# A helical minibinder on the surface of a TetR family regulator

The surface covered by this binder is a helical face of a TetR family transcriptional regulator from Flavobacteriaceae. A tryptophan, an isoleucine and a leucine form a nonpolar patch, bordered by amides and charged side chains. Nothing here is measured in a laboratory: structures and outcomes alike are computed.

Target sequence: MPRIETFNREQVLQNAMQVFWERGYNATSMQDLVDATRLNRSSIYNSFGGKMELYQASLNKYLEDTQSQFAPILNSDKNPLDKIRSIFESFLSEIYHDSRGCMSMNCKSEMSSNEDLRKWLEITQEQTLTMFQQLIQEGQNQGDINKNQSCRVYAWHVFNSFQGFRMTGILEKQTGVLKSIIDNSLSILK

Starting binder, 64 residues: MSPQQLLNAAFNYMMKARGMKKAIDGYESLKSQLESGEITVADLEEIVAELGAEAEAFDEAQKQ

Backbone model:
């Protein structure tokens, strides 16, 4: 009997996430998922529940990967403003080689009418806002970030700028332009 | 941890162990209970610790 490789759930999620990130939810067929994961249709259903459930798991994987990217920055000894800058800058090399954008923003554009996905988007948006707000408050307490606006008002500004930076980077690949965007976006905090 | 940081942690743990719909329902319930005073921040800290243990047990089971 030929040996059948046991599937690795993490690798399957990674492969599915790449397809959904590239094509979006609606344009991804079950055959696309079969091809990407190397699982047959019944295995995908039994292991994940179906296309929507696999998409939801892929979104969660994407979010976990993003949080892992931020963790060393957040845990560094940089001052809070430099941490915020480093979060933006952590995407510069990715932007240069990748036109997929942010999977969460792509979900927002395509799927915001789906109730569960809309609520997931709202909750994960608040997670990002909380991260920026906490850094800004620390910077204001230390004197590195001015107090002209509340930390929540500045968190919304930084969040908006971060989303716009990621969207702009889909088409604009010049590092100098992107760094200028970062500098100008964060200049109001100085 | 702030109350919102605790809610965020609870959501992430429930996403891992329970899936998106149950994580959303649980998050909204915990947020509502906290805002009404039905639970305290200390109660939420205990709940987050329990959810963390559940998520870790789920991860361990997935390695089998």

Binder helices 1 and 2 cover the patch around target Trp120 and Ile123, while helix 3 reaches target Arg9. Each variant carries binder mutations made on the current lead, the best design so far, which is initially the starting binder.

## p.Met15His and p.Ile24Tyr

Binder Met15, in helix 1, rests against target Asn60 and Trp120; binder Ile24, in helix 2, meets target Asp116, Lys119 and Trp120. After these mutations, predicted binding deteriorates sharply. No reliable pose emerges, but a more polar ring at 15 or a bulkier one at 24 could disturb the fit around the tryptophan.

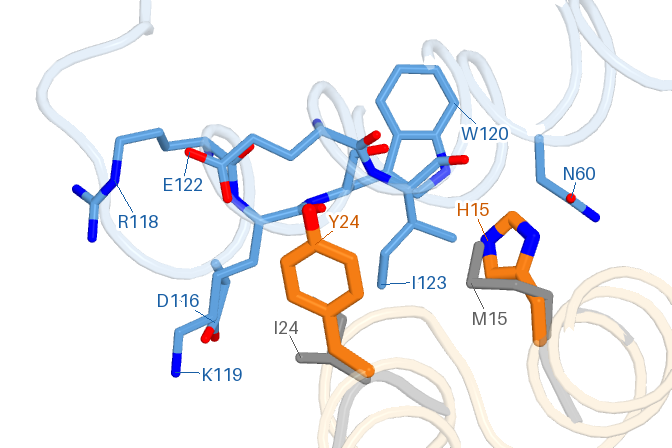
The p.Ile24Tyr and p.Met15His mutations overlaid on the earlier pose, with old side chains gray, new ones orange and target residues, including Asn60 and Trp120, blue. Here and below, any dashes link polar atoms that lie close in one sampled model; only those that persist from model to model count as bonds in the text.

## p.Lys16Arg and p.Ile24Tyr

Binder Lys16 forms a salt bridge with target Glu64, and binder Ile24 flanks the tryptophan. The modelled interaction suffers badly, and the binder's placement becomes uncertain. Since arginine preserves the charge, suspicion falls on the recurring tyrosine, although it is not tested alone.

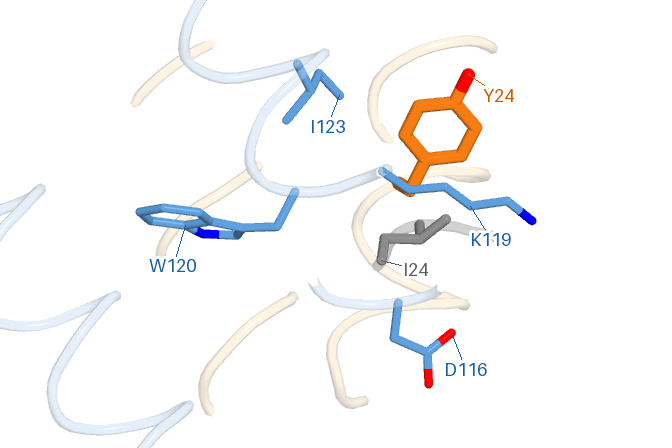
The p.Ile24Tyr site beside target Asp116, Lys119, Trp120 and Ile123.

## p.Met20Glu, p.Lys21Arg and p.Glu28Gln

In binder helix 2, Met20 nestles among target Gln56, Asp116, Leu117 and Trp120. Binder Lys21 grazes target Asp116, and binder Glu28 pairs with target Lys119. With these mutations, the binder is expected to bind much worse. No dependable complex results; plausibly, glutamate is costly beside an aspartate and nonpolar groups, while glutamine forfeits an ion pair.

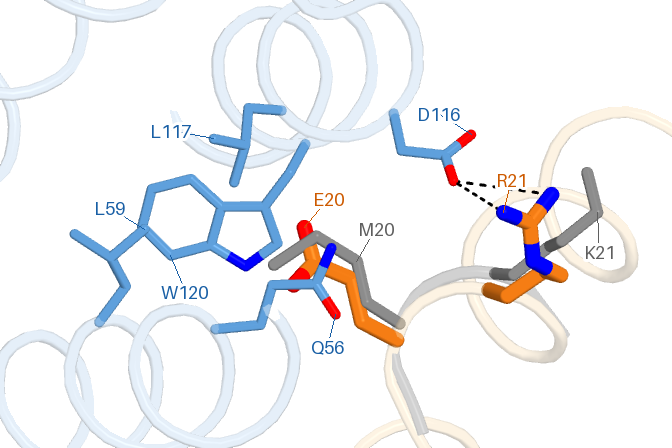
The p.Met20Glu and p.Lys21Arg sites near target Gln56, Asp116 and Trp120.

## p.Asn12His and p.Met20Ile

Binder Asn12 hydrogen-bonds to target Gln127, and binder Met20 adjoins target Leu117 and Trp120. This variant shows a large loss in computed affinity. Its contacts cannot be assigned, but histidine may miss the hydrogen bond, and branched isoleucine may fit less readily than flexible methionine.

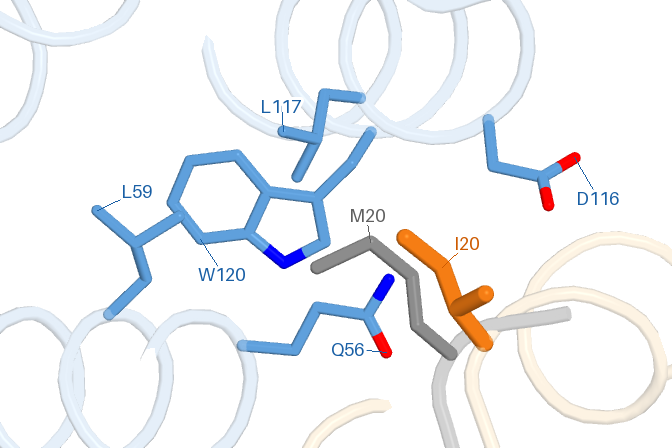
The p.Met20Ile site among target Gln56, Leu59, Leu117 and Trp120.

## p.Phe11Val and p.Met20Ala

Binder Phe11, in helix 1, covers target Trp120 and Ile123; binder Met20 touches the same tryptophan. The pair is predicted to hinder binding severely, leaving no well-defined pose. Both replacements are smaller and probably cover too little of the nonpolar patch.

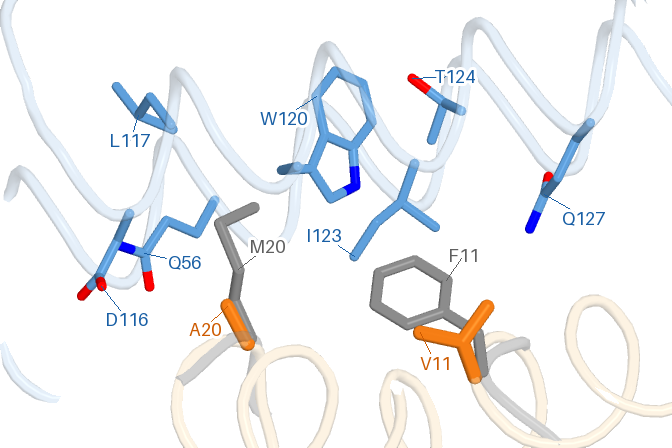
The p.Met20Ala and p.Phe11Val mutations superposed on the earlier pose, around target Trp120 and Ile123.

## p.Asn8Asp, p.Asn12Thr and p.Gln62Asn

Binder Asn8 lies against target Gln127, the hydrogen-bond partner of binder Asn12, while binder Gln62 touches target Arg9. In the prediction, the target is engaged worse than by the current lead.

Positions 8 and 62 keep their partners, but binder Thr12 loses the hydrogen bond and only brushes target Asn60, Glu64 and Gln67. Binder Gln4 and Glu28 also release target Glu126 and Lys119, respectively, suggesting a loosened polar border.

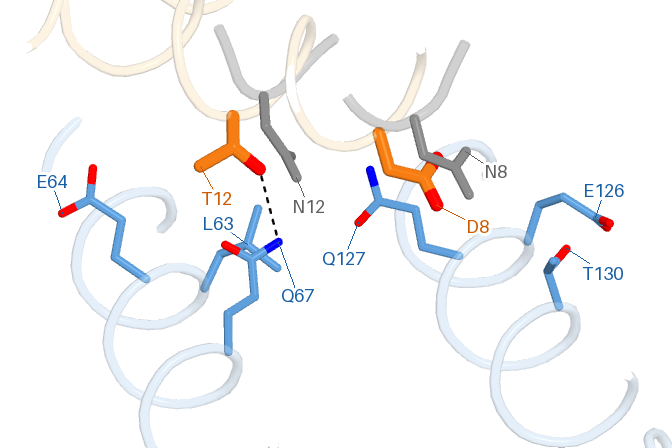
The p.Asn12Thr and p.Asn8Asp sites near target Glu64, Gln67 and Gln127.

## p.Gln4Ile, p.Lys16Asn and p.Glu28Lys

Binder Gln4 leans on target Glu126, while binder Lys16 and Glu28 bridge to target Glu64 and Lys119. Modelled binding deteriorates greatly, with no trustworthy placement. Electrostatics offers a likely reason: one paired charge disappears and the other is reversed.

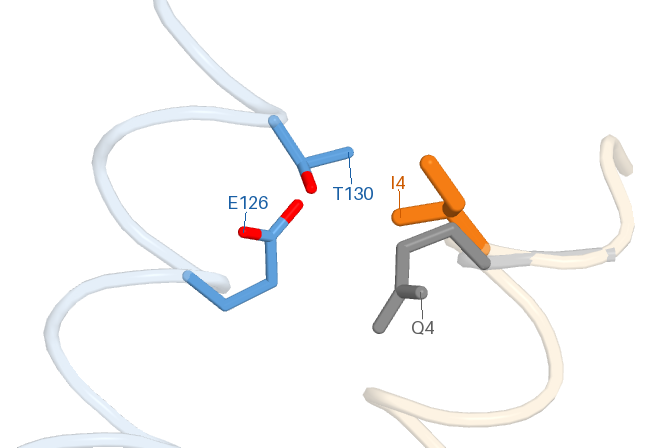
The p.Gln4Ile mutation overlaid on the earlier pose, beside target Glu126 and Thr130.

## p.Met15Arg, p.Ile24Arg and p.Tyr27Thr

Binder Met15 and Ile24 both contact target Trp120, and binder Tyr27 covers target Ile123. The predicted interaction suffers heavily, and its geometry is unresolved. The arginines would bring charge to the nonpolar patch, while threonine may be too short to replace the ring.

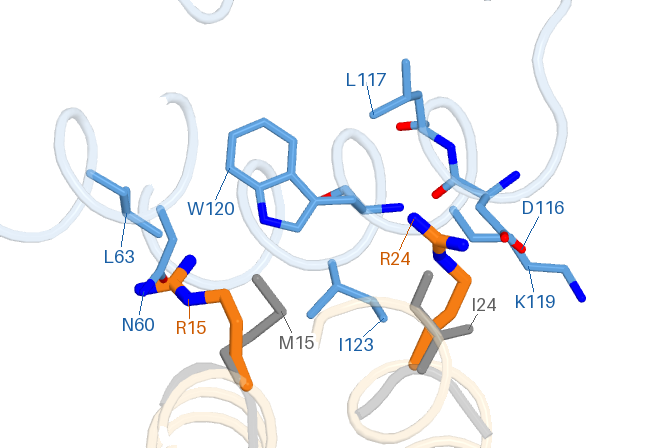
The p.Ile24Arg and p.Met15Arg mutations laid onto the earlier pose, near target Asn60, Lys119 and Trp120.

## p.Phe11Arg, p.Met20Glu and p.Lys21Glu

Binder Phe11 and Met20 sit against target Trp120, with binder Lys21 just reaching target Asp116. So altered, the binder is expected to hold the target far more weakly. No clear pose is found; burial of charge and repulsion from the aspartate are both plausible causes.

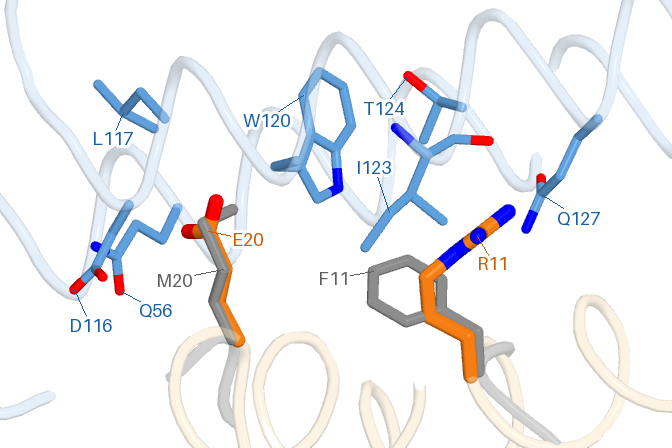
The p.Met20Glu and p.Phe11Arg mutations superposed on the earlier pose, with target Asp116, Trp120 and Ile123.

## p.Gln4Met, p.Phe11Leu and p.Met15Ser

Along binder helix 1, Gln4 meets target Glu126, while Phe11 and Met15 share the target's tryptophan. The variant shows a steep loss in predicted affinity and cannot be placed reliably. No charge changes, so reduced packing by leucine and serine is a reasonable explanation.

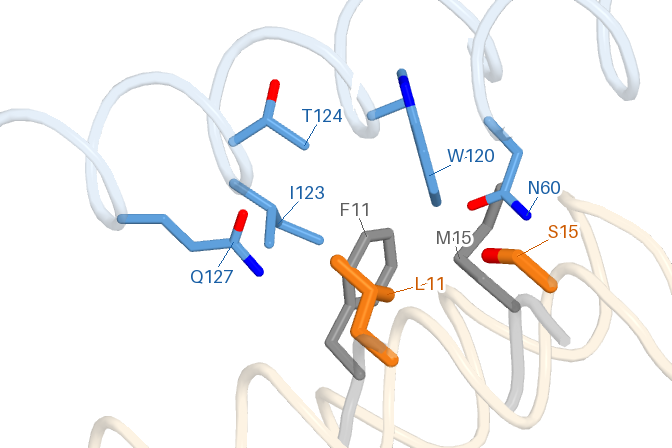
The p.Phe11Leu and p.Met15Ser sites facing target Asn60, Trp120 and Ile123.

## p.Pro3Ala and p.Ala17Ser

Pro3 and Ala17, in binder helix 1, make no lasting contact with the target. Together these mutations help predicted binding, and both are carried forward in the current lead.

Neither new residue makes a steady contact, so the interface does not explain the gain. An effect on the binder's own helix is possible.

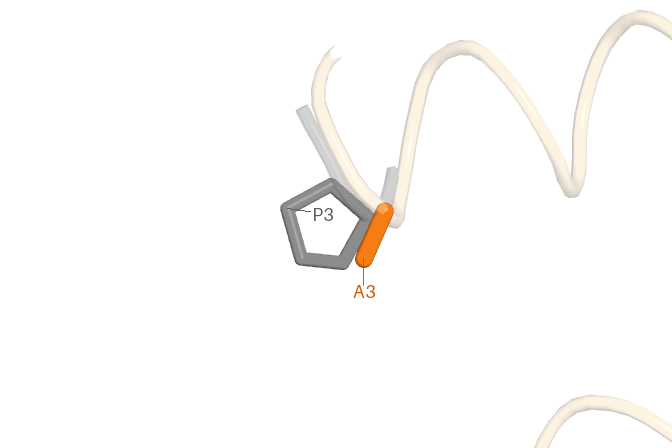
The p.Pro3Ala site, with no target residue near enough to draw.

## p.Phe11Glu, p.Met15Ile and p.Met20Trp

Binder Phe11, Met15 and Met20 all converge on target Trp120. The target is predicted to be engaged far worse than by the current lead, with no settled pose. Added charge, branching and bulk could each spoil this cluster.

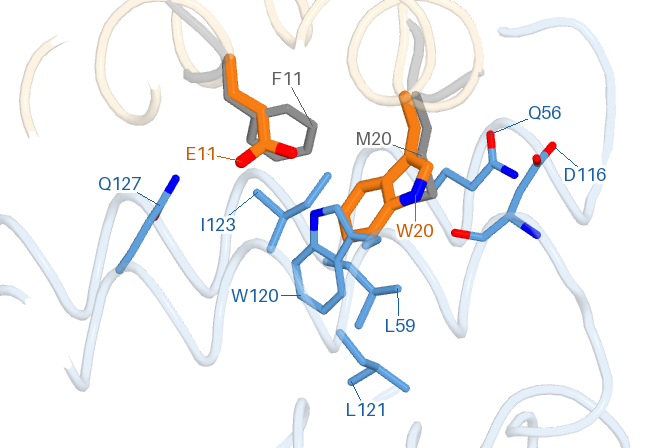
The p.Met20Trp and p.Phe11Glu mutations overlaid on the earlier pose, near target Gln56, Trp120 and Ile123.

## p.Gln5Glu, p.Glu50Arg and p.Gln62Glu

Binder Gln5 touches and hydrogen-bonds to target Gln134. In binder helix 3, Glu50 has no steady target partner, and Gln62 rests on target Arg9. Computed binding improves, and all three mutations join the current lead.

Binder Glu5 retains its contacts, and binder Arg50 remains without any. Binder Glu62 adds a salt bridge to target Arg9, a plausible source of the gain, although the three effects are not separated.

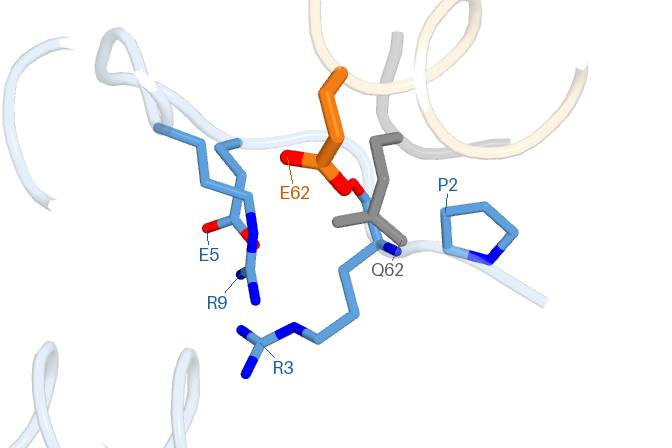
The p.Gln62Glu site with target Pro2, Arg3, Glu5 and Arg9.

## p.Tyr27Arg and p.Phe58Leu

Binder Tyr27 lies on target Ile123, and Phe58, in binder helix 3, skims target Arg9. The modelled interaction suffers greatly.

Binder Arg27 still reaches the isoleucine, but Leu58 has no steady target contact. Binder Glu28 loses its salt bridge, perhaps because the new arginine competes for it, and binder Glu62 approaches the like charge of target Glu10.

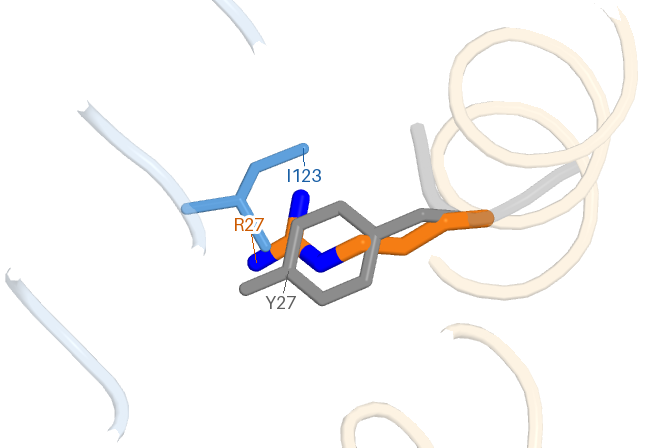
The p.Tyr27Arg site beside target Ile123.

## p.Asn12Val and p.Glu62Leu

Binder Asn12 hydrogen-bonds to target Gln127, and binder Glu62 pairs with target Arg9. With both replaced, the binder is expected to bind far worse.

The pose shifts: binder Val12 meets target Leu63 and Glu64 and makes a backbone hydrogen bond to target Asn60. Binder Leu62 still touches the arginine, but the salt bridges from positions 62 and 28 vanish. New links from binder Asn8, Phe11 and Lys21 to target Gln127, Leu63 and Asp116, respectively, apparently fail to compensate.

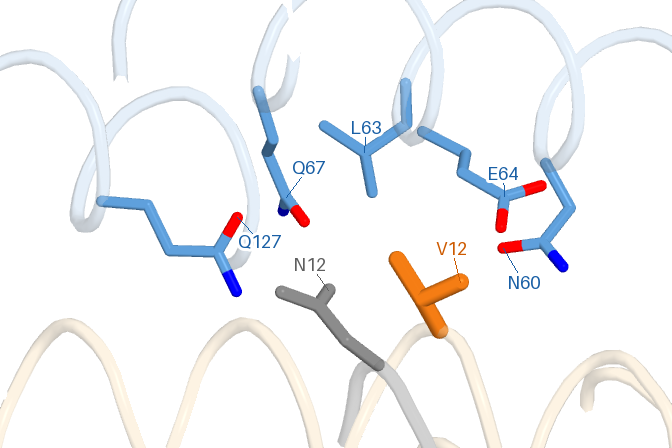
The p.Asn12Val site among target Asn60, Leu63, Glu64 and Gln127.

## p.Ile24Phe and p.Ala57Phe

Binder Ile24 contacts target Asp116, Lys119 and Trp120; Ala57, in binder helix 3, has no regular target partner. The variant shows a large loss in modelled affinity.

Binder Phe24 keeps those neighbours and adds target Ile123, while position 57 gains none, so contacts do not explain the loss. Either ring might strain the packing of the helices.

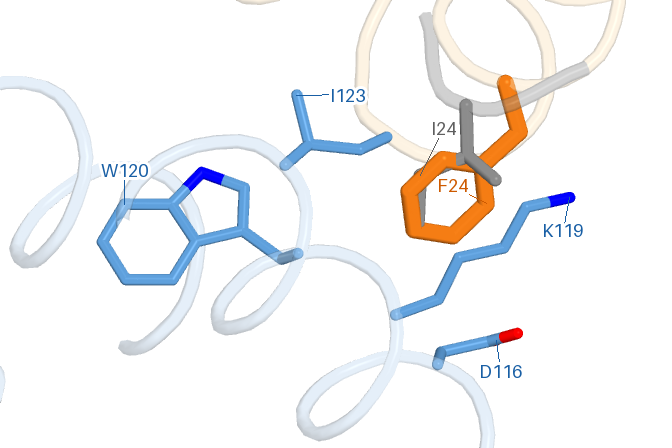
The p.Ile24Phe site against target Asp116, Lys119, Trp120 and Ile123.

## p.Gln4Thr, p.Phe11Ile and p.Ala57Leu

Binder Gln4 spans target Glu126 and Thr130, binder Phe11 covers target Trp120 and Ile123, and binder Ala57 lacks steady target contact. These mutations strongly hinder predicted binding.

Binder Ile11 keeps both partners and binder Met15 gains target Gln56, but binder Thr4 merely grazes target Thr130. The binder also loses its Asn12 hydrogen bond and Glu28 salt bridge, suggesting a poorer fit at the border.

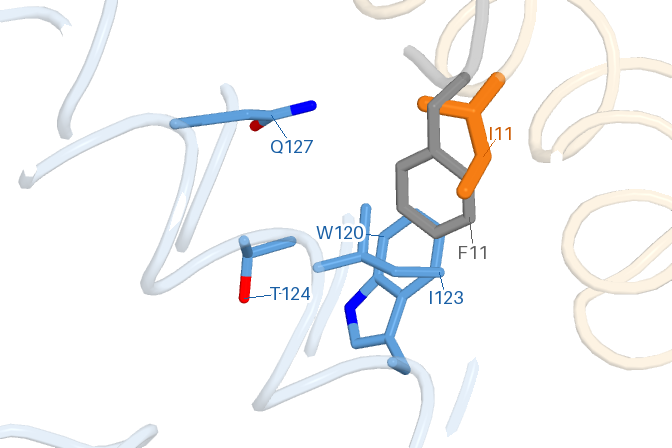
The p.Phe11Ile site near target Trp120, Ile123, Thr124 and Gln127.

## p.Asn8Leu, p.Lys21Val and p.Tyr27Trp

Binder Asn8 and Tyr27 rest on target Gln127 and Ile123, while binder Lys21 brushes target Asp116. In the computed complex, the target is engaged far worse than by the current lead.

Binder Leu8 adds target Thr130, binder Val21 skims target Gln56 and Asp116, and binder Trp27 retains its partner. Binder Gln4 even gains a hydrogen bond to target Glu126, so the contacts leave this result unexplained.

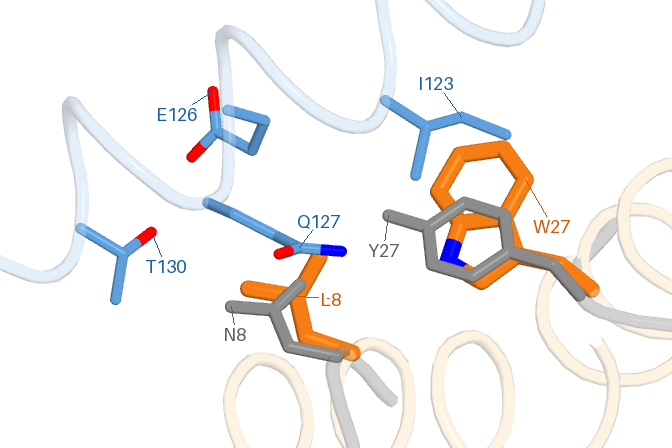
The p.Asn8Leu and p.Tyr27Trp sites with target Ile123, Gln127 and Thr130.

## The resulting design and what the target asks of it

The best design carries p.Pro3Ala, p.Gln5Glu, p.Ala17Ser, p.Glu50Arg and p.Gln62Glu. It is predicted to bind far better than the starting binder, through a confidently modelled interface.

Final sequence: MSAQELLNAAFNYMMKSRGMKKAIDGYESLKSQLESGEITVADLEEIVARLGAEAEAFDEAEKQ

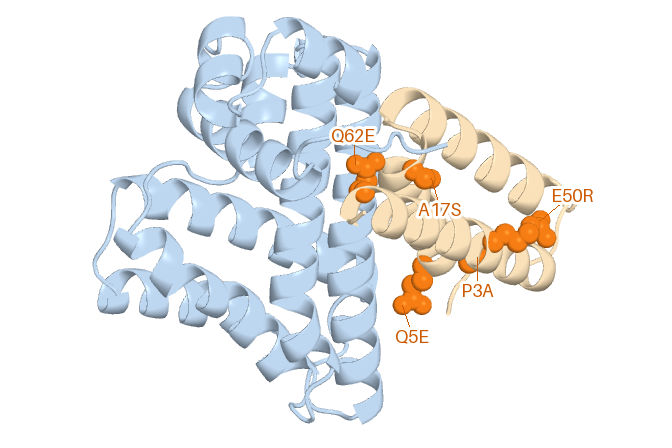
The final complex, with the target pale blue, the binder pale orange and side chains that differ from the start as orange spheres.

The predictions favor a closely fitted nonpolar cluster over target Trp120 and Ile123: on the binder, aromatic Phe11 and Tyr27, flexible Met15 and Met20, and compact Ile24. Around it they favor complementary charges, with binder Lys16, Glu28 and Glu62 facing target Glu64, Lys119 and Arg9. Polar side chains complete the border: binder Asn8 and Asn12 at target Gln127, binder Gln4 at target Glu126 and Thr130, and binder Ser2 and Glu5 at target Gln134.

They disfavor variants that charge, shrink or enlarge the cluster, or give up the hydrogen bond at binder position 12 or the salt bridges. Because mutations come in groups, these preferences are inferences for any single position. The predicted gains come from peripheral changes that leave the central cluster intact.